Researcher: The target is single-stranded DNA-binding protein from Helicobacter: MNIVTLCGYLGNHWENNVKAETKEEEWFARNTLAISKAWINKKGQRVEQTSWIPVVVFGKNAKTAVNYTTKGSGFLLSGELITEIYQVTDETTGEVKNKQSWQVVIKQFDLKASNNKKPMDTDEVQEEDKEKEIDIAYYDKNGNEIPQQTQPA

The starting design is a 63-residue minibinder: SDEEELRRAMRAMNAAMRRVDERARRAAKKNGKKDAHVEFTPEEREIFRRASRTMQRVMKRRQ

Predicted structure:
């Protein structure tokens, strides 16, 4: 069984090929989903962690997502987790390393949740604050993989 | 099998997307912007088309 259910906020604009000159059979859209958690650690300090989950959607669902949601939209989805192993070569040493990437392929999402846009517009500090707090995430808000050292919590 | 076809399609799509992301990052840095949009190449568009068709077909069967 491979089922993932996530609720969060879209991290970026959809990167997509949904255009007048393309057809449903070709359509895809990808984004990230921000899922944040905050707690008080053993030292009494407030800690916040945001996970940037790479997501992709295909077909008519891609058109719907692109047309009805945008960066910062609330987003409830279900889908499948897909993983891949690929190789990179360190240009300095010639060493070949295996890397793992992953994403959630969206099967369904809830448009009602997408109408709950978080009020994080440009009093703007809120968007900046989130980025400033995150240097240990596996992906950034744009979906770029960040190879960073995991810090103890 | 459908599983192998799906994984091959996603692997090809992801490899193409890594190239797109690299071009976009370089364009953004060159222009001093946070983000840059780049157009897909014809080859990338064909890869994305095939991946989307495969995914839609496989996901329908799993319903």
């Amino acid at each position: 069984m491979n089922i993932v259910t996530l609720c969060g906020y879209l991290g970026n604009h959809w990167e997509n090929n949904v255009k007048a000159e393309t057809k449903e059979e070709e359509w895809f859209a990808r984004n990230t989903l921000a899922i944040s958690k905050a707690w008080i650690n053993k030292k009494g300090q407030r800690v916040e962690q945001t996970s940037w989950i790479p997501v992709v959607v295909f077909g008519k669902n891609a058109k719907t997502a692109v047309n009805y949601t945008t960066k910062g939209s609330g987003f409830l989805l279900s889908g499948e987790l897909i993983t891949e192993i690929y190789q990179v070569t360190d240009e300095t040493t010639g060493e070949v390393k295996n890397k793992q990437s992953w994403q959630v392929v969206i099967k369904q999402f809830d448009l009602k949740a997408s109408n709950n846009k978080k009020p994080m517009d440009t009093d703007e500090v809120q968007e900046e604050d989130k980025e400033k707090e995150i240097d240990i995430a596996y992906y950034d808000k744009n979906g770029n993989e960040i190879p960073q050292q995991t810090q103890p919590a | 099998s459908d599983e192998e076809e799906l994984r091959r399609a996603m692997r090809a799509m992801n490899a193409a997307m890594r190239r797109v992301d690299e071009r976009a990052r370089r364009a953004a840095k060159k222009n001093g912007k946070k983000d840059a949009h780049v157009e897909f190449t014809p080859e990338e568009r064909e890869i994305f088309r095939r991946a989307s068709r495969t995914m839609q077909r496989v996901m329908k069967r799993r319903q």

Where does it sit?

Modeller: Its two helices and connecting loop lie against the target's strands, where F28, F58, I82 and V105 offer nonpolar surface. Around these are the target's E15, R30, E80, E84 and Q103, and an acidic helical stretch, E24 to E26. Every structure and outcome here is a computed prediction, untested by experiment. Each mutant is compared with the template, the best design so far.

Researcher: Q56, in binder helix 2, hydrogen-bonds to the backbone of target E24 and E25 and rests on F58 and G59. Binder Q63 has no steady contact. Could Q56H with Q63A boost predicted binding?

Modeller: No, it likely reduces binding sharply. The mutant has no reliable pose. A rigid histidine may miss the backbone that glutamine reaches, though the two edits cannot be separated.

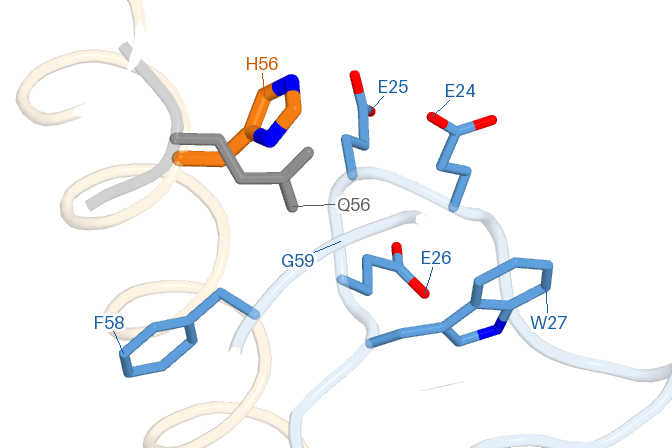
Q56H beside target E24 to W27, F58 and G59, with the old side chain gray, the new one orange and target residues blue. Throughout, dashed lines are the polar contacts of just the one model drawn; the description keeps to bonds found in a majority of the models.

Researcher: R49, also in helix 2, lies against target E26. Is predicted binding worse or better with R49Q?

Modeller: Worse, and the binder's placement becomes uncertain. Glutamine may sit less well against E26, but the contacts do not establish why.

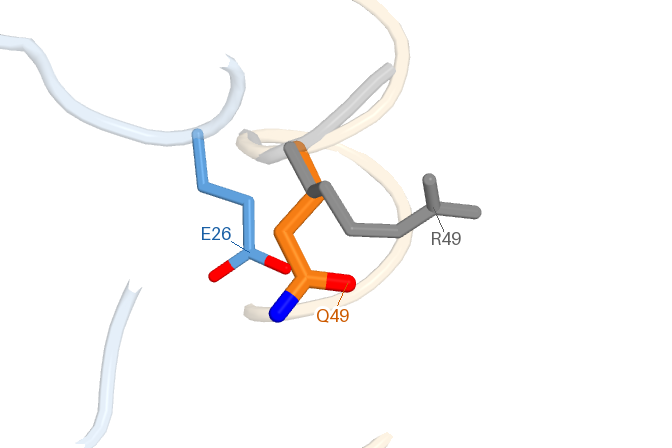
R49Q beside target E26.

Researcher: M10, in helix 1, nestles among target F58, I82, Q103 and V105, while A51, in helix 2, makes no lasting contact. Is M10F with A51M harmful or helpful?

Modeller: Very harmful, in the prediction. No convincing complex forms. A stiff ring may not fit where flexible methionine does, although A51M could also contribute.

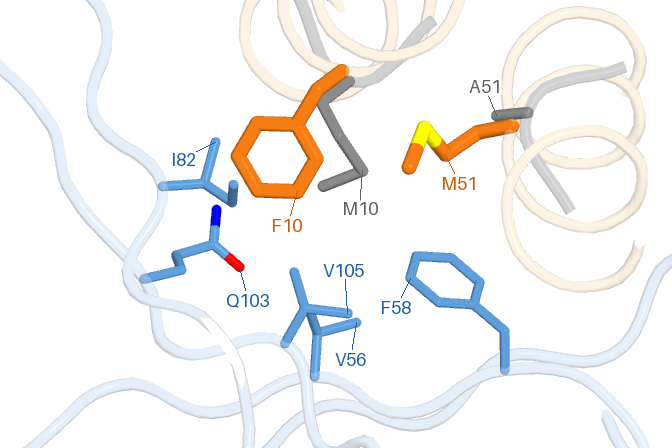
M10F and A51M, with target V56, F58, I82, Q103 and V105.

Researcher: N14, in helix 1, hydrogen-bonds to target E84 and Q103. True or false: N14D would raise predicted affinity.

Modeller: False; computed affinity falls steeply, with no dependable pose. Aspartate has nearly the same shape, but it loses the amide's hydrogen-bond donor and brings negative charge beside E84, which probably repels it.

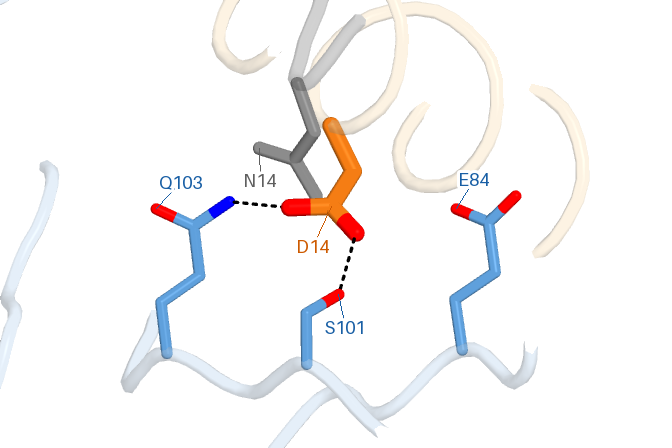
N14D with target E84, S101 and Q103.

Researcher: R11, in helix 1, only grazes target E84. What's the verdict on R11W?

Modeller: Unfavorable: weaker predicted binding, and the pose is in doubt. So light a contact explains little, but a bulky, neutral ring may suit this acidic edge less than a flexible, positive chain.

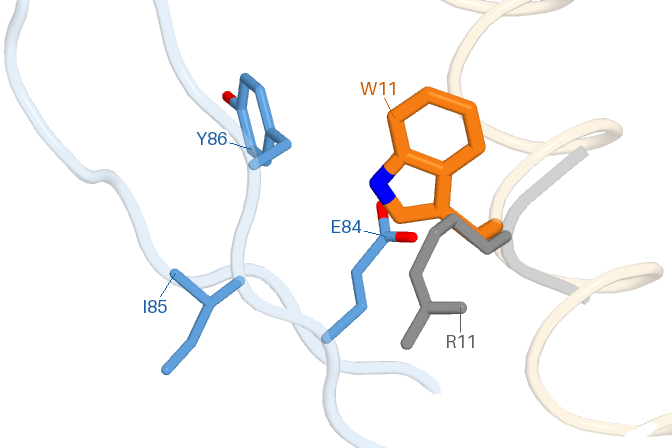
R11W with target E84, I85 and Y86.

Researcher: Binder S52, in helix 2, hydrogen-bonds to the backbone of target E25 and W27 and touches E26 and F58. Should I expect S52F, together with N14H at the position bonded to target E84 and Q103, to leave binding intact or change it?

Modeller: Change it, for the worse, by prediction. The binder finds no clear placement. Phenylalanine may crowd serine's small space, and histidine may misalign asparagine's hydrogen bonds; either could be responsible.

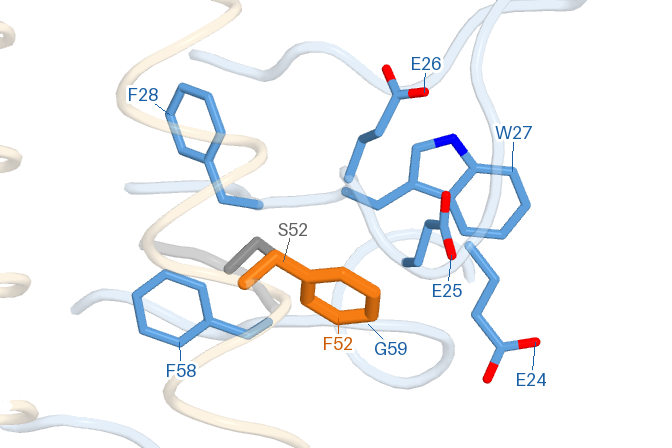
S52F overlaid on the template's pose, with target E24 to F28, F58 and G59.

Researcher: Neither A27, in helix 1, nor H37, in the loop, keeps in touch with the target. Could A27L with H37K boost predicted binding?

Modeller: Yes, it likely does, and this mutant becomes the template. Neither new residue makes a steady contact, and binder E39 loses its salt bridge to target K19, so the contacts do not explain the gain. The pair might steady the binder's own fold.

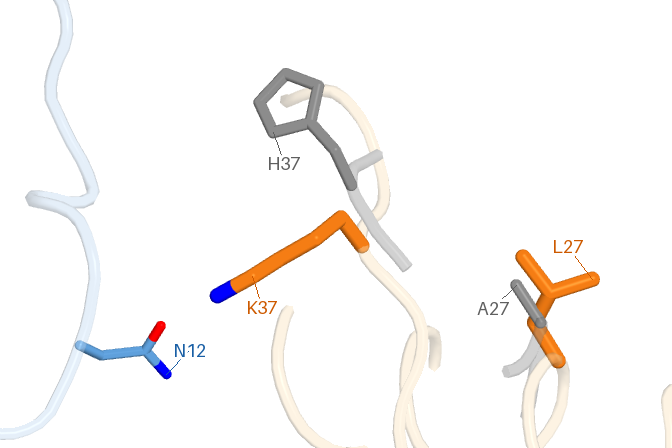
H37K and A27L, with target N12.

Researcher: F48, in helix 2, packs against target F28. Is modelled binding worse or better with F48Y?

Modeller: Much worse, with no trustworthy pose. Tyrosine adds only a hydroxyl, which suggests a snug, nonpolar space with no room or partner for it.

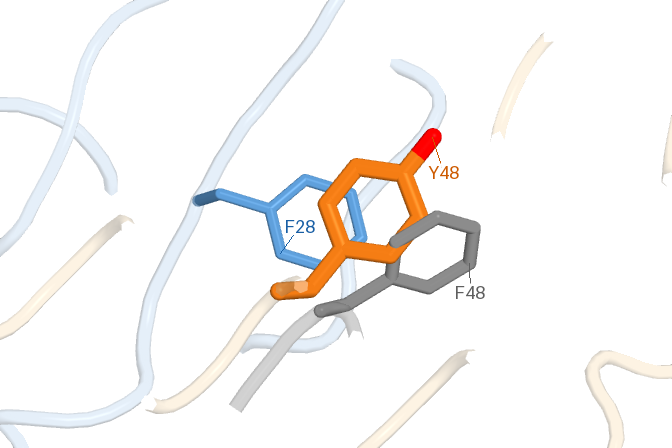
F48Y beside target F28.

Researcher: Is F48W, at that same contact with target F28, harmful or helpful when paired with K37H, which restores the noncontacting loop histidine?

Modeller: Very harmful, the prediction suggests, again without a settled pose. Tryptophan may be too large, consistent with F48Y, but this mutant also undoes part of the earlier pair, so the blame cannot be assigned.

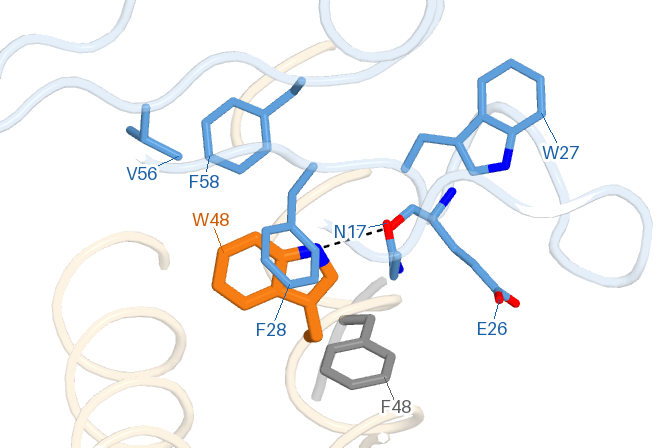
F48W with target N17, E26, W27, F28, V56 and F58.

Researcher: F40, in the loop, also leans on target F28. True or false: F40Y would raise predicted affinity.

Modeller: True, computed affinity rises greatly, and Y40 joins the template. The ring stays on F28 and now hydrogen-bonds to target E15. Here the added hydroxyl has an acceptor within reach, which plausibly explains the contrast with F48Y.

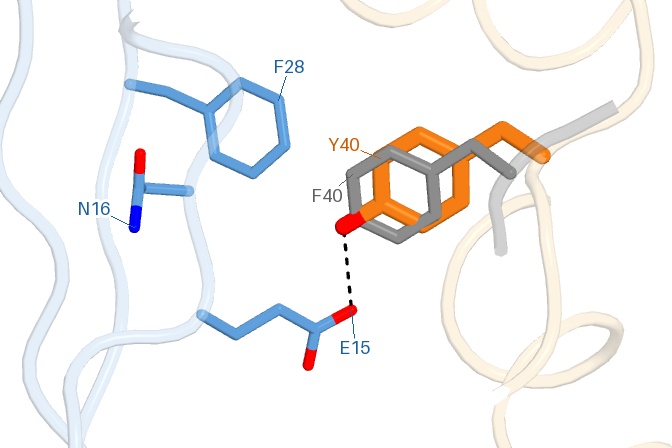
F40Y with target E15, N16 and F28.

Researcher: M59, in helix 2, lies across target V105 and K107. What's the verdict on M59Y?

Modeller: Indifferent: no real change in predicted binding, so M59 stays. Tyrosine keeps that packing and adds a hydrogen bond to target E80. The bond may merely replace ones that both groups would make with water.

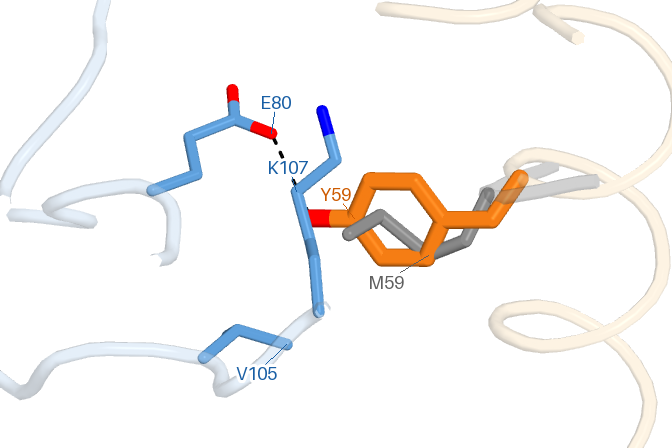
M59Y with target E80, V105 and K107.

Researcher: In this template, binder S52 touches target E26 and F58 and hydrogen-bonds to the W27 backbone. Should I expect S52M to leave binding intact or change it?

Modeller: Change it, much for the worse, with no reliable pose predicted. Methionine is longer and lacks the hydroxyl. This edit stands alone and agrees with the mutant containing S52F, so the position probably needs something small that can bond to backbone.

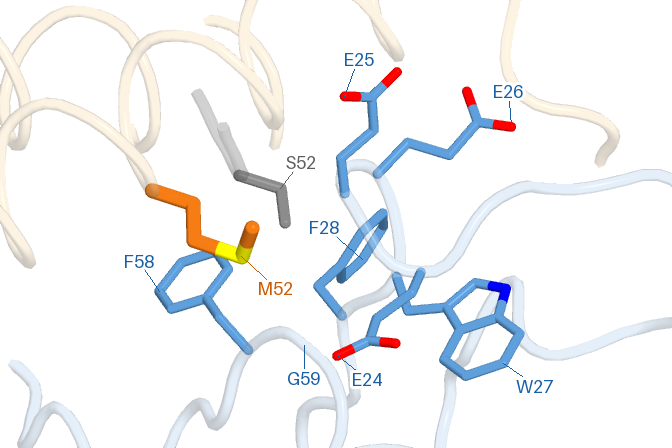
S52M with target E24 to F28, F58 and G59.

Researcher: Binder R11 now hydrogen-bonds to the backbone of target I85. Could R11K boost predicted binding?

Modeller: No, binding likely stays level, and R11 remains. Lysine gives up that bond and rests against target E84. Unlike tryptophan, it stays flexible and positive, which may be enough.

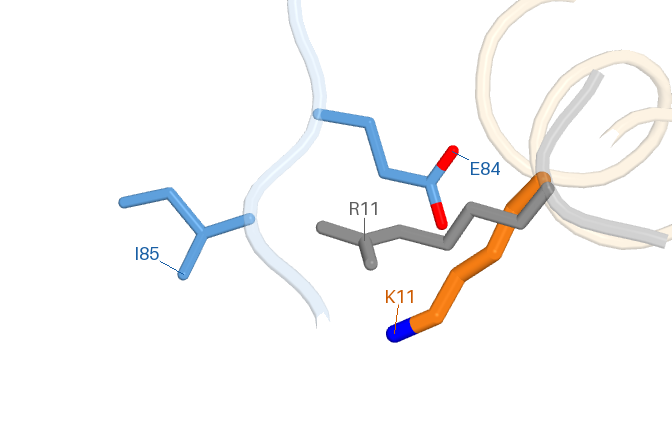
R11K with target E84 and I85.

Researcher: M17, in helix 1, packs against target F28 and R30. Is predicted binding worse or better with M17F?

Modeller: Better, and F17 enters the template. It has the same partners, while binder R53 gains a salt bridge to target E26. A flat ring may fit more fully against F28 and the arginine, perhaps settling the whole binder.

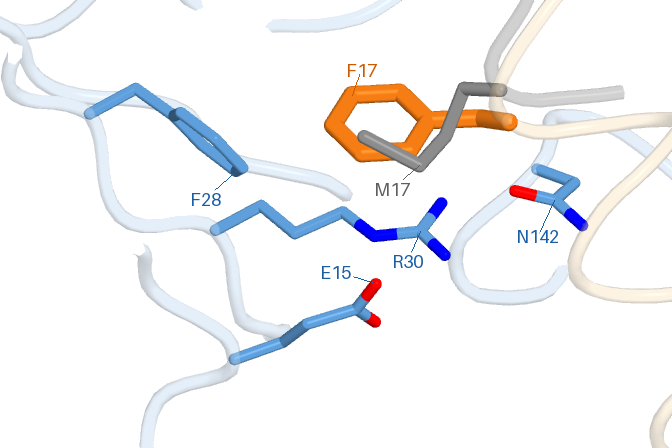
M17F with target E15, F28, R30 and N142.

Researcher: Binder R49 still lies against target E26. Is R49H harmful or helpful?

Modeller: Neither, in the prediction, so R49 stays. Histidine keeps the E26 contact, suggesting that a full positive charge is dispensable here. Why glutamine fared worse is unclear, and that edit was made on an earlier template.

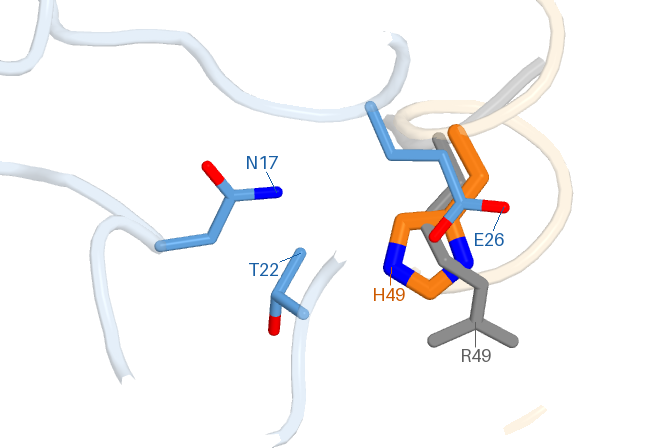
R49H with target N17, T22 and E26.

Researcher: R18, in helix 1, forms a salt bridge with target E84 and packs against Y86. True or false: R18L would raise predicted affinity.

Modeller: False; computed affinity goes down. Leucine keeps the Y86 contact but cannot pair with E84, so the lost salt bridge is the likely cost.

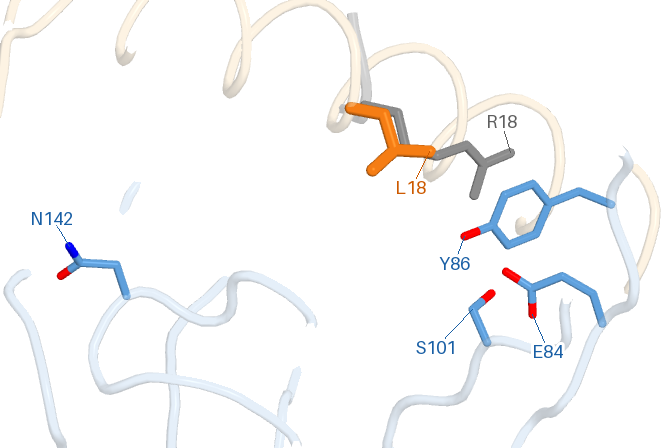
R18L with target E84, Y86, S101 and N142.

Researcher: With F17 in the template, binder R11 rests against target E84. What's the verdict on R11K in this setting?

Modeller: Indifferent: predicted binding hardly moves, and R11 is kept. Lysine touches E84 and this time hydrogen-bonds to the target's I85 backbone. That bond comes and goes with little apparent consequence.

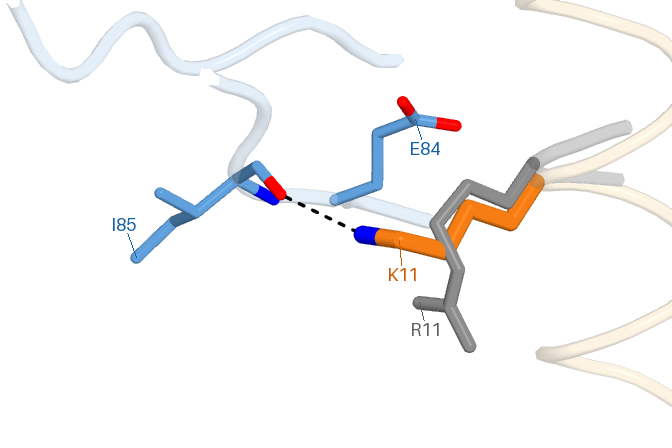
R11K on the template containing F17, with target E84 and I85.

Researcher: R25, in binder helix 1, just brushes target N144. Should I expect R25Y to leave binding intact or change it?

Modeller: Leave it intact, by prediction, and the template is unchanged. Tyrosine makes no steady contact, so this position probably lies outside the working interface.

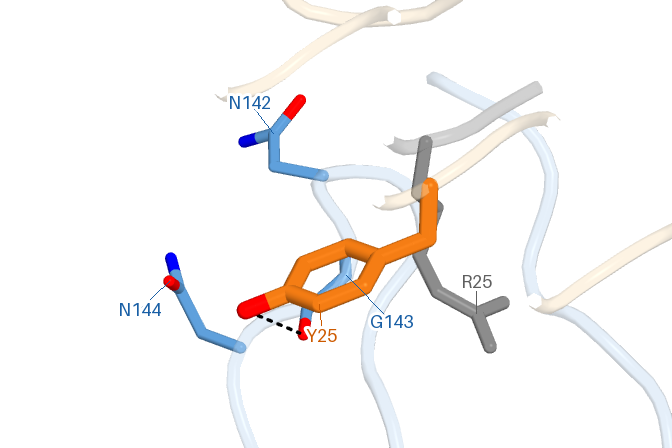
R25Y with target N142, G143 and N144.

Researcher: In helix 1, R7 hydrogen-bonds to the backbone of target T83, and M10 packs against target F58, I82 and Q103. Could R7P with M10V boost predicted binding?

Modeller: No, it likely reduces binding. P7 loses hold of the target, and V10 reaches only I82. Binder M13 also leaves target F28, while binder E3 is no longer near the like-charged target E80. Proline may distort the helix and valine may be too short, but their effects are not separated.

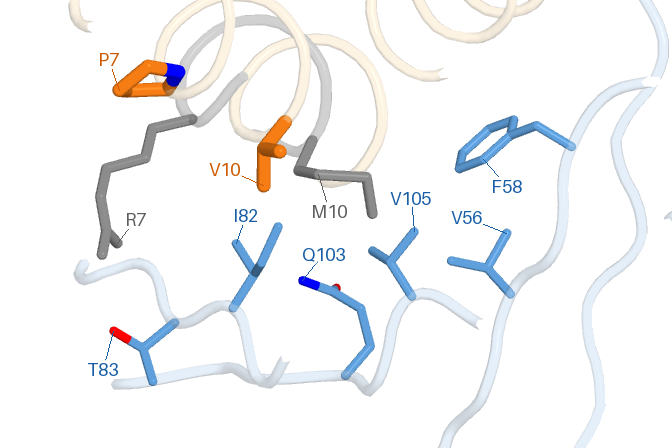
M10V and R7P, with target V56, F58, I82, T83, Q103 and V105.

Researcher: Which design comes out best overall?

Modeller: The template carrying A27L, H37K, F40Y and M17F, which has a confident modelled interface and is predicted to bind far better than the start: SDEEELRRAMRAMNAAFRRVDERARRLAKKNGKKDAKVEYTPEEREIFRRASRTMQRVMKRRQ

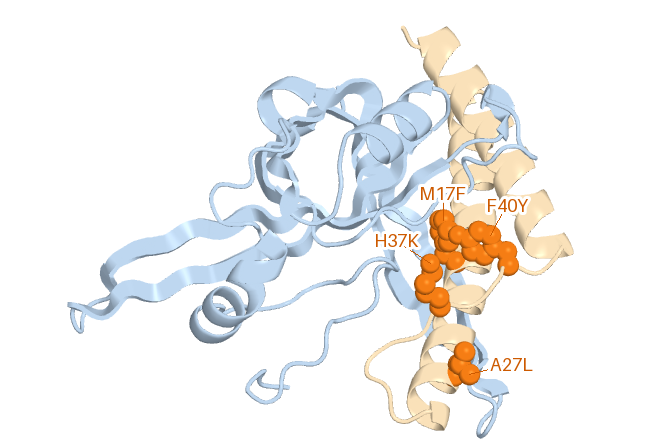
The whole final complex, with the target pale blue, the binder pale orange and side chains that differ from the start as orange spheres.

Researcher: What does this target want from a binder?

Modeller: The predictions favor aromatic rings around the target's F28: phenylalanine at binder positions 17 and 48, and tyrosine at 40, where the hydroxyl reaches target E15. Methionine appears to suit binder position 10, against target F58 and I82, though its replacements came only in pairs.

Around that core, they favor well-fitted polar groups: binder N14 and R18 facing target E84, and a small S52, probably along with Q56, bonding to the target's backbone between E24 and W27. L27 and K37 help as a pair, for reasons unknown. There is latitude for lysine at binder position 11, histidine at 49 and tyrosine at 25 or 59, without predicted gain.

They disfavor an acid at binder position 14, leucine at 18, tryptophan at 11, glutamine at 49, larger side chains at 48 or 52, and possibly proline within helix 1.